The target is an Fe/B12 periplasmic-binding domain-containing protein from a marine sediment metagenome.

Target sequence: MEKIIELEPDLILTLKGMEEAVKEFENFGIAVYTLDANKIENVLEDIEEIGQLTNRVEKAEELTSEMQEKIDEIKTLVADVSDEEKPKVFYMVWNEPIMSAGKGTFINNLIEQVNGINIVAYDDLEGWLVYSLEKLIEHNPDVIIAPKSLAPTSGTITADERFSSIKAVLENRVVVVDDDPVSRIGPRIVEGFKQIAQALYPDIEF

Starting nanobody binder, numbered sequentially along the chain: EVQLVESGGGLVQAGGSLRLSCVASGITIGGNLLAWYRQPPGNERDWVATIFEGNTNYADSVKGRFTVSRDNAKNTLYLQMNSLEPEDTATYYCWDRYYRIWGQGTLVTVSS

Predicted complex (target, then binder):
């Protein structure tokens, strides 16, 4: 609370789940907008709503139009990927225990938007969850993606003997992405989307 | 300064309960992957529970007895431990993945 008040803002942006922590700011006449994005489209909606709340509608619409254009360009490049060519993907958010993202997560939305097969969602699992090493090996994904917060380099994963038989490891398809661009909220989401797309399709220029 | 500080440990009889707290300062814990680990005397650190994006996960040895929760208004992670057994004796640590920081730990001793 003290840090937010020190900023003396007309508007506070908060994450879903923080509503109680910032609720008393509304009593001081400070507007509070909760960011809640499970899909890339929700990020654009949040930006437009912030534009309304800050009386910057034209600027917000300019930004979201530019972002949408870049998103559409990425999707067009992979639109014709056949079902047989869709890469199987595992997003490793943590390795001890092994954790990943299923249905309803932002990461799953990004993977599916570029025609990847998220093996955790394919198992019909939801949310952020602990995943079985045995199932991970059985699925044998084509690509493993990990955030820098877990894996400063791909060596964190490729050197782990638990994963040594996985196709992604054997073929050097372990890709580290920035945490911030693949976080749920912000204009930088287009960079995160591009990183996911590039990880799945190394031979395409995004 | 960025810190995680655990508290609430102590000596408890088997069958008893304790609630551990992990207070964060210098960071906001909402939305981060947060976890509890424990280190039994003379053994390696074991995973206990994780909370991330409203999802909770538990080690099999504590399912049904332990509950992880978060109070964003107090910037605090909790571990409610019920039906404690002597095997739960350990130093308990909280962990924040994004900032890559551990707390200093709080000792729980469960006596028979």
């Amino acid at each position: 609370m003290e840090k937010i008040i020190e900023l003396e803002p007309d508007l506070i942006l908060t994450l879903k789940g923080m509503e109680e922590a910032v609720k008393e700011f509304e009593n001081f006449g400070i507007a509070v907008y909760t960011l809640d994005a499970n899909k890339i489209e929700n990020v654009l909606e949040d930006i437009e709503e912030i534009g309304q709340l800050t009386n910057r509608v034209e600027k917000a619409e300019e930004l979201t139009s530019e972002m949408q254009e870049k998103i559409d360009e990425i999707k067009t490049l992979v639109a014709d990927v056949s079902d047989e060519e869709k890469p199987k993907v595992f997003y490793m958010v943590w390795n001890e225990p092994i954790m990943s993202a299923g249905k309803g997560t932002f990461i799953n939305n990004l993977i599916e938007q570029v025609n990847g097969i998220n093996i955790v969602a394919y198992d019909d699992l939801e949310g952020w969850l602990v995943y079985s090493l045995e199932k991970l090996i059985e699925h044998n994904p084509d690509v493993i993606i990990a955030p820098k917060s877990l894996a400063p380099t791909s060596g964190t994963i490729t050197a782990d003997e638990r994963f040594s038989s996985i196709k992604a490891v054997l073929e050097n398809r372990v890709v580290v992405v920035d945490d911030d661009p693949v976080s749920r909220i912000g204009p930088r989401i287009v960079e995160g989307f591009k990183q996911i797309a590039q990880a799945l399709y190394p031979d395409i220029e995004f | 300064e960025v810190q995680l500080v655990e508290s609430g440990g102590g000596l408890v009889q088997a069958g008893g309960s304790l609630r551990l707290s992990c207070v964060a300062s210098g960071i906001t814990i909402g939305g981060n992957l947060l976890a509890w680990y424990r280190q039994p005397p003379g053994n390696e650190r074991d995973w206990v529970a994780t909370i991330f994006e409203g999802n909770t996960n538990y080690a099999d040895s504590v399912k049904g007895r332990f509950t992880v929760s978060r109070d964003n208004a107090k910037n605090t992670l909790y571990l409610q431990m019920n039906s404690l057994e002597p095997e739960d004796t350990a130093t308990y640590y909280c962990w924040d993945r994004y900032y890559r920081i551990w707390g200093q730990g709080t000792l729980v001793t469960v006596s028979s």

All structures and binding outcomes here are computed predictions, untested by experiment.

## Candidate 1

How do Trp95Ser and Arg97Val, both in CDR3, affect binding strength?

Prediction: It falls sharply. In the starting design, our first baseline, both residues rest against the target's Trp94, and Arg97 hydrogen-bonds to the backbone of target Val93. The candidate has no reliable modelled pose, plausibly because the smaller side chains cannot cover that indole ring.

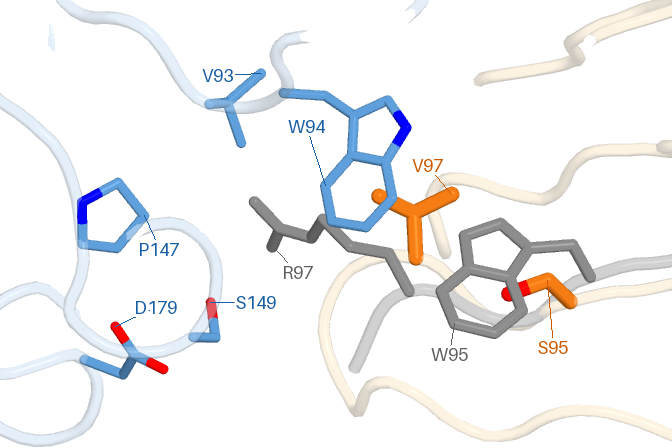
Trp95Ser and Arg97Val near target Val93 and Trp94, with old side chains gray, new ones orange and target residues blue. In every panel, a dashed line is a polar contact in that particular model; some don't hold up in repeat predictions, and the text doesn't count them.

## Candidate 2

What do Gly26Leu in CDR1 and Phe52Tyr in CDR2 do to affinity?

Prediction: They lower it. Gly26 has no lasting target contact, while Phe52 lies against target Trp128. Tyrosine's hydroxyl may fit poorly there, but the candidate cannot be placed with confidence, and either change could be responsible.

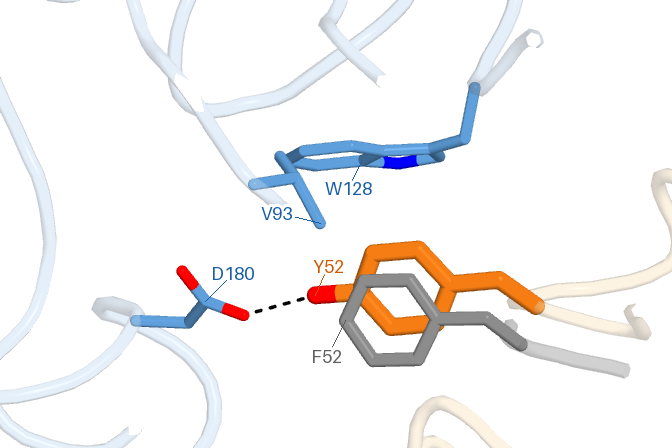
Phe52Tyr with target Val93, Trp128 and Asp180.

## Candidate 3

With Arg97Gly and Tyr98Asp in CDR3, would the binder lose grip?

Prediction: Yes, its grip would loosen. The changes remove the arginine lying against target Trp94 and the tyrosine that hydrogen-bonds to target Asp180. No dependable pose emerges. Glycine may slacken the loop, and aspartate may repel nearby target acids.

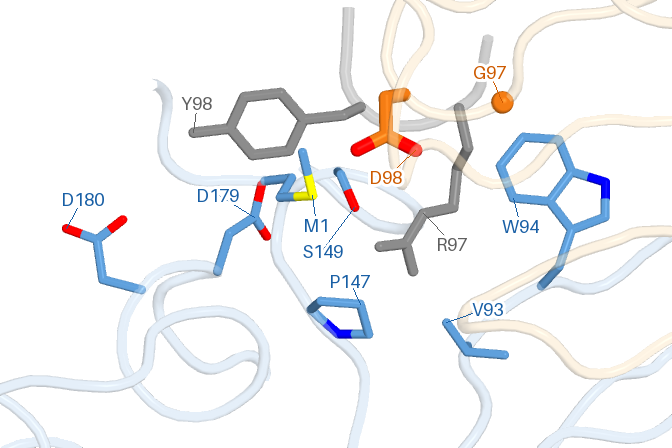
Arg97Gly and Tyr98Asp with target Trp94, Asp179 and Asp180.

## Candidate 4

What is the net effect of Tyr98Met and Arg100Lys in CDR3?

Prediction: A gain in binding. Position 98 trades its hydrogen bond to target Asp180 for nonpolar contact with target Pro181. Arg100 bonds to the backbone of target Lys148 and Ser149 and touches Pro152, whereas lysine simply rests against Ser149. With hydrogen bonds lost, the contacts do not readily explain the gain. Both changes enter the baseline.

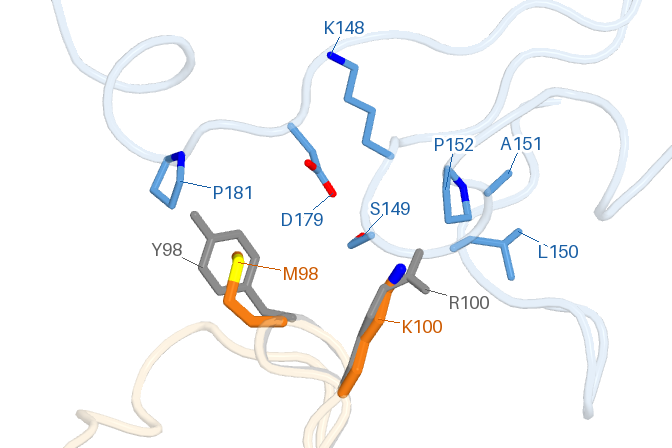
Tyr98Met and Arg100Lys with target Lys148, Ser149, Pro152 and Pro181.

## Candidate 5

What impact does Asn55Asp in CDR2 have on binding strength?

Prediction: It increases. Like asparagine, aspartate sits against target Gly127 and Trp128 and hydrogen-bonds to the latter's backbone. Since these contacts are unchanged, the benefit may come from the added negative charge. Asp55 joins the baseline.

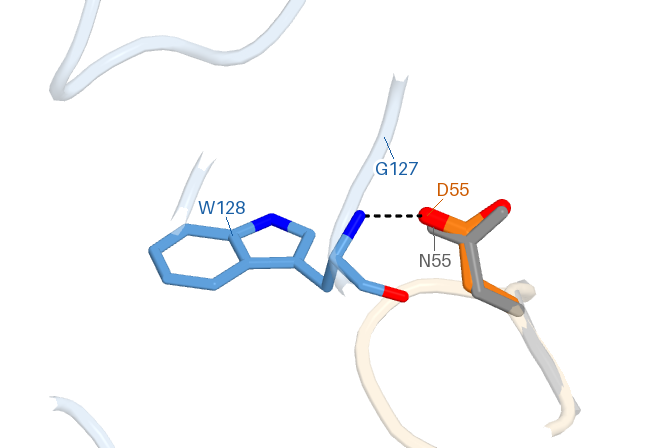
Asn55Asp beside target Gly127 and Trp128.

## Candidate 6

What does Gly30Pro in CDR1 do to affinity?

Prediction: Nothing meaningful. Glycine only grazes target Met18, and the more rigid proline finds no stable partner. The baseline keeps Gly30.

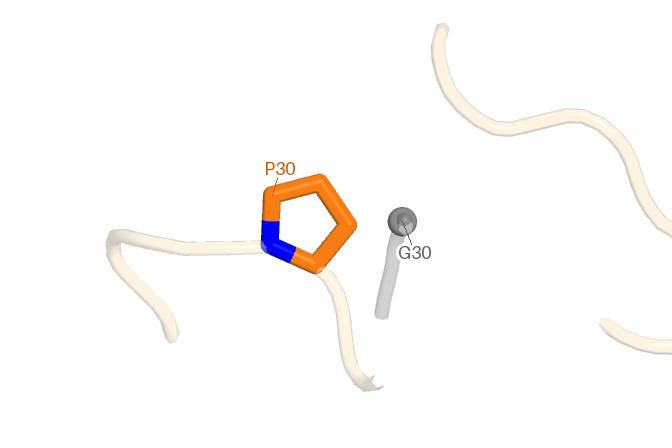
Gly30Pro, with the old binder laid onto the new pose and no target residue near enough to draw.

## Candidate 7

Would Gly30Ala loosen the binder's grip?

Prediction: No, its grip stays about the same. Adding a methyl group loses the faint touch on target Met18, which apparently contributes little. The change is not kept.

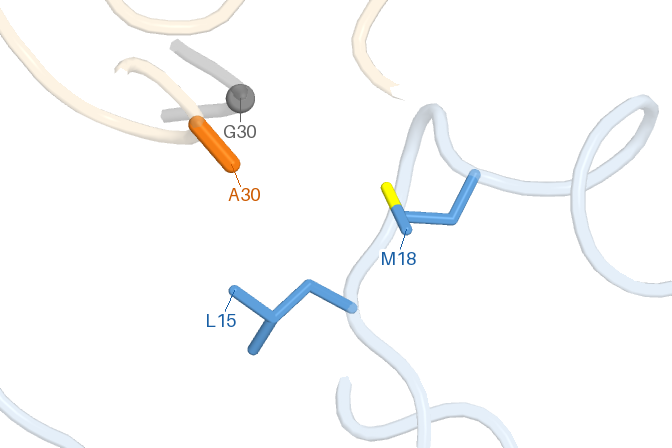
Gly30Ala with target Leu15 and Met18.

## Candidate 8

What is the net result of Leu34Val in CDR1 with Met98Tyr in CDR3?

Prediction: No appreciable effect. Neither residue at 34 engages the target. Restoring Tyr98 replaces packing against target Pro181 with glancing contacts to Ser149, Asp179 and Arg184, suggesting that methionine is not essential. The baseline stands.

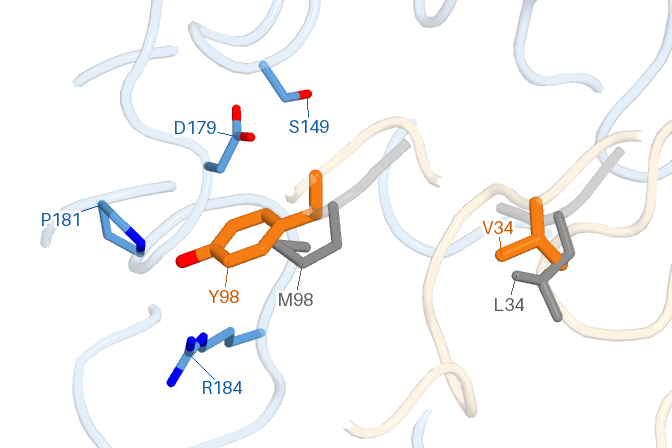
Leu34Val and Met98Tyr with target Ser149, Asp179, Pro181 and Arg184.

## Candidate 9

How does binding strength respond to Lys100Trp in CDR3?

Prediction: It drops steeply. Lys100 lies against target Ser149, and with tryptophan no credible pose is found. A bulky, neutral ring may not suit a site that accepts the flexible, positive lysine and arginine. Lys100 stays.

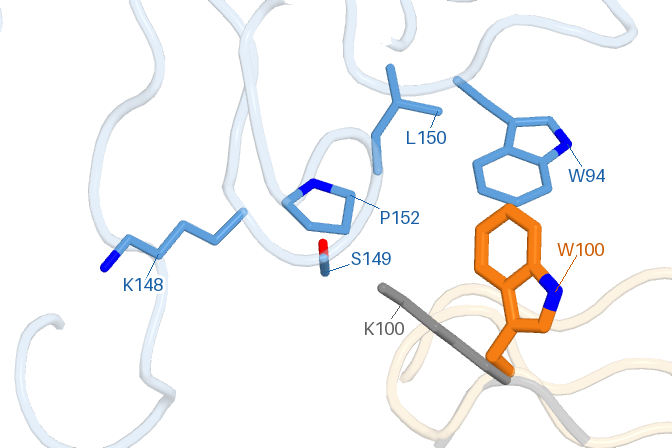
Lys100Trp laid onto the earlier design's pose, with target Trp94, Lys148, Ser149 and Pro152.

## Candidate 10

What does Thr50Val in CDR2 do to affinity?

Prediction: It raises it. Threonine touches target Met99, while valine also reaches Pro97. Swapping a hydroxyl for a methyl preserves the shape and probably suits this nonpolar patch better.

The gain comes despite losses in CDR3: Arg97's salt bridge to target Asp179, Met98's contact with target Pro181 and Lys100's with target Ser149. Val50 enters the baseline.

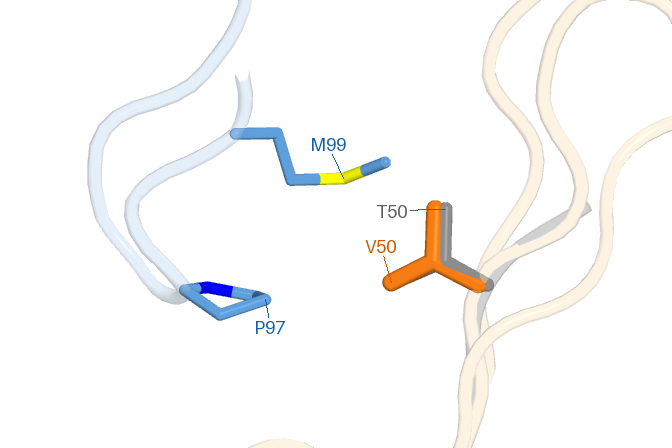
Thr50Val beside target Pro97 and Met99.

## Candidate 11

Would Leu33Gly in CDR1 with Asp55Glu in CDR2 cost the binder grip?

Prediction: No, its grip holds about steady. Gly33 gives up most of leucine's contact with target Trp94. Glu55 keeps the bond to target Trp128's backbone and also touches Gly127.

Elsewhere, binder Ala35 and Val50 now meet target Trp94, and binder Trp47 meets target Glu96. This may offset losses that include hydrogen bonds from binder Asn57 and Asn72. Neither change is kept.

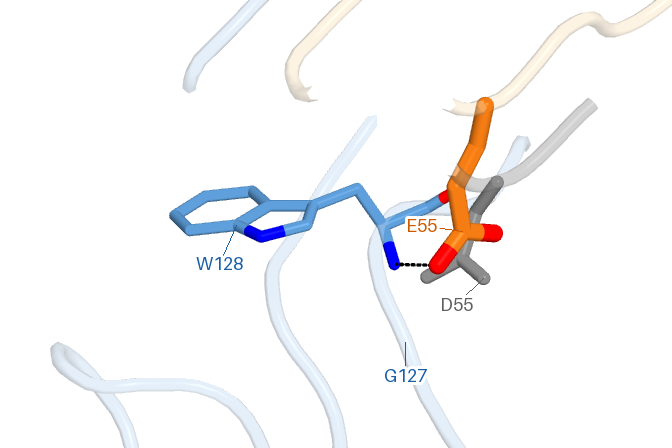
Asp55Glu beside target Gly127 and Trp128.

## Candidate 12

What is the net effect of Val50Phe in CDR2 and Arg97Leu in CDR3?

Prediction: A large loss in binding. Phe50 keeps contact with target Met99 but loses Pro97. Leu97 still meets target Trp94 but lacks arginine's hydrogen bonds to Ser149 and the Val93 backbone.

Binder Leu33 and Phe52 also lose target Trp94 and Val93, respectively, though binder Glu53 gains a hydrogen bond to target Trp128. Crowding at 50, lost polarity at 97 or both could explain the drop.

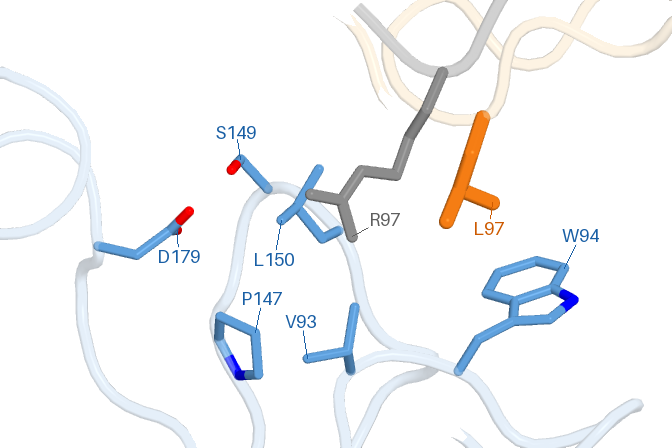
Arg97Leu with target Val93, Trp94 and Ser149.

## Candidate 13

How does Gly30Glu in CDR1 affect binding strength?

Prediction: It is essentially unaffected. In this baseline, Gly30 brushes target Met1 and Glu2. Glutamate makes no lasting contact, while binder Lys100 regains target Ser149. Gly30 stays.

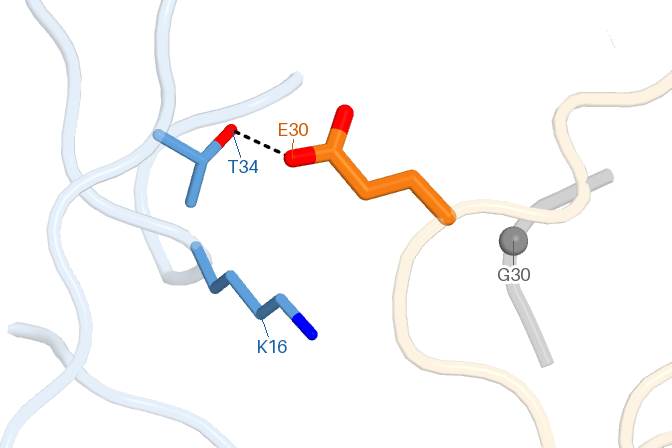
Gly30Glu with target Lys16 and Thr34, the old binder laid onto the new pose.

## Candidate 14

What does Trp95Val in CDR3 do to affinity?

Prediction: It lowers it. Tryptophan presses against target Trp94, which valine seems too short to reach. Binder Leu33, Phe52 and Arg97 also lose packing against target Trp94, Val93 and Ser149, respectively, suggesting that the large ring helps seat the wider interface.

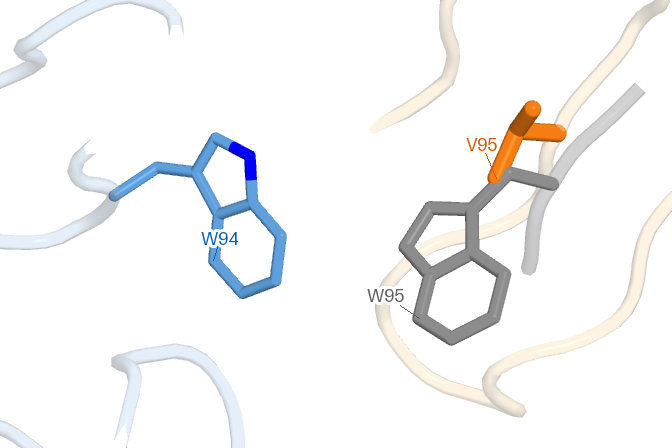
Trp95Val beside target Trp94.

## Candidate 15

Would Gly31Met in CDR1 weaken the binder's grip?

Prediction: No, it stays much the same. Glycine skims target Met1, whereas methionine settles against target Gly17. Binder Met98 and Lys100 regain target Pro181 and Ser149, yet the added contacts bring no clear advantage, and the baseline stands.

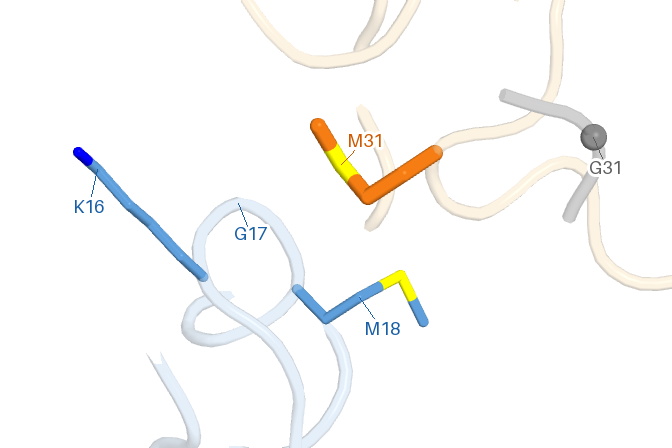
Gly31Met with target Lys16, Gly17 and Met18, the old binder laid onto the new pose.

## Candidate 16

What is the net effect of Met98Ser in CDR3?

Prediction: Little or none. Serine loses methionine's contact with target Met1, while binder Lys100 gains a hydrogen bond to the backbone of target Ser149, perhaps compensating. Met98 stays.

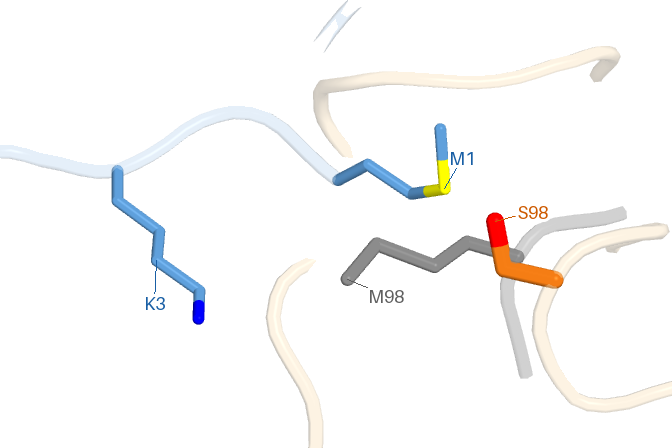
Met98Ser with target Met1 and Lys3.

## What the target wants

The best design is candidate 10, carrying Thr50Val, Asn55Asp, Tyr98Met and Arg100Lys. Its interface is modelled with confidence, and it is predicted to bind far better than the start.

Final sequence: EVQLVESGGGLVQAGGSLRLSCVASGITIGGNLLAWYRQPPGNERDWVAVIFEGDTNYADSVKGRFTVSRDNAKNTLYLQMNSLEPEDTATYYCWDRMYKIWGQGTLVTVSS

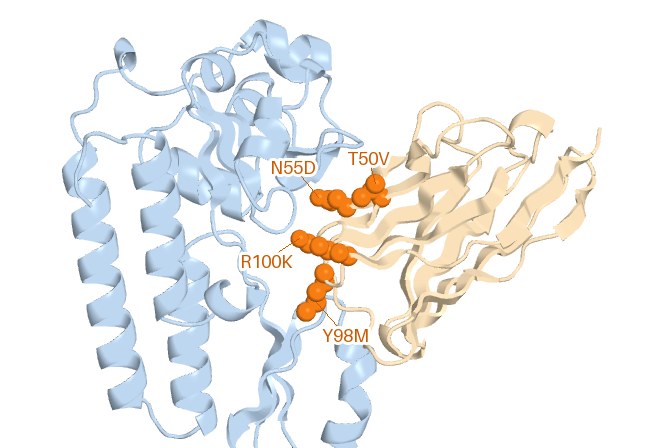
The final complex, with the target pale blue, the binder pale orange and side chains that differ from the start as orange spheres.

The predictions favor a binder built around two target tryptophans. Target Trp94 is met by binder Trp95, Arg97 and Leu33, with a hydrogen bond from framework Tyr37. Target Trp128 is met by binder Phe52, Glu53, Asp55 and Asn57, and Glu53 also forms a salt bridge with target Arg184.

On the binder, they favor a large aromatic at 95, a compact nonpolar side chain at 50 facing target Pro97 and Met99, an acid at 55 and a flexible positive residue at 100. Arg97 and Phe52 look worth keeping, though neither is changed alone. Positions 30, 31 and 98 tolerate some variety.

The predictions discourage shrinking Trp95 or placing tryptophan at 100. Less certainly, because the evidence comes from paired changes, they also discourage phenylalanine at 50 and aspartate at 98.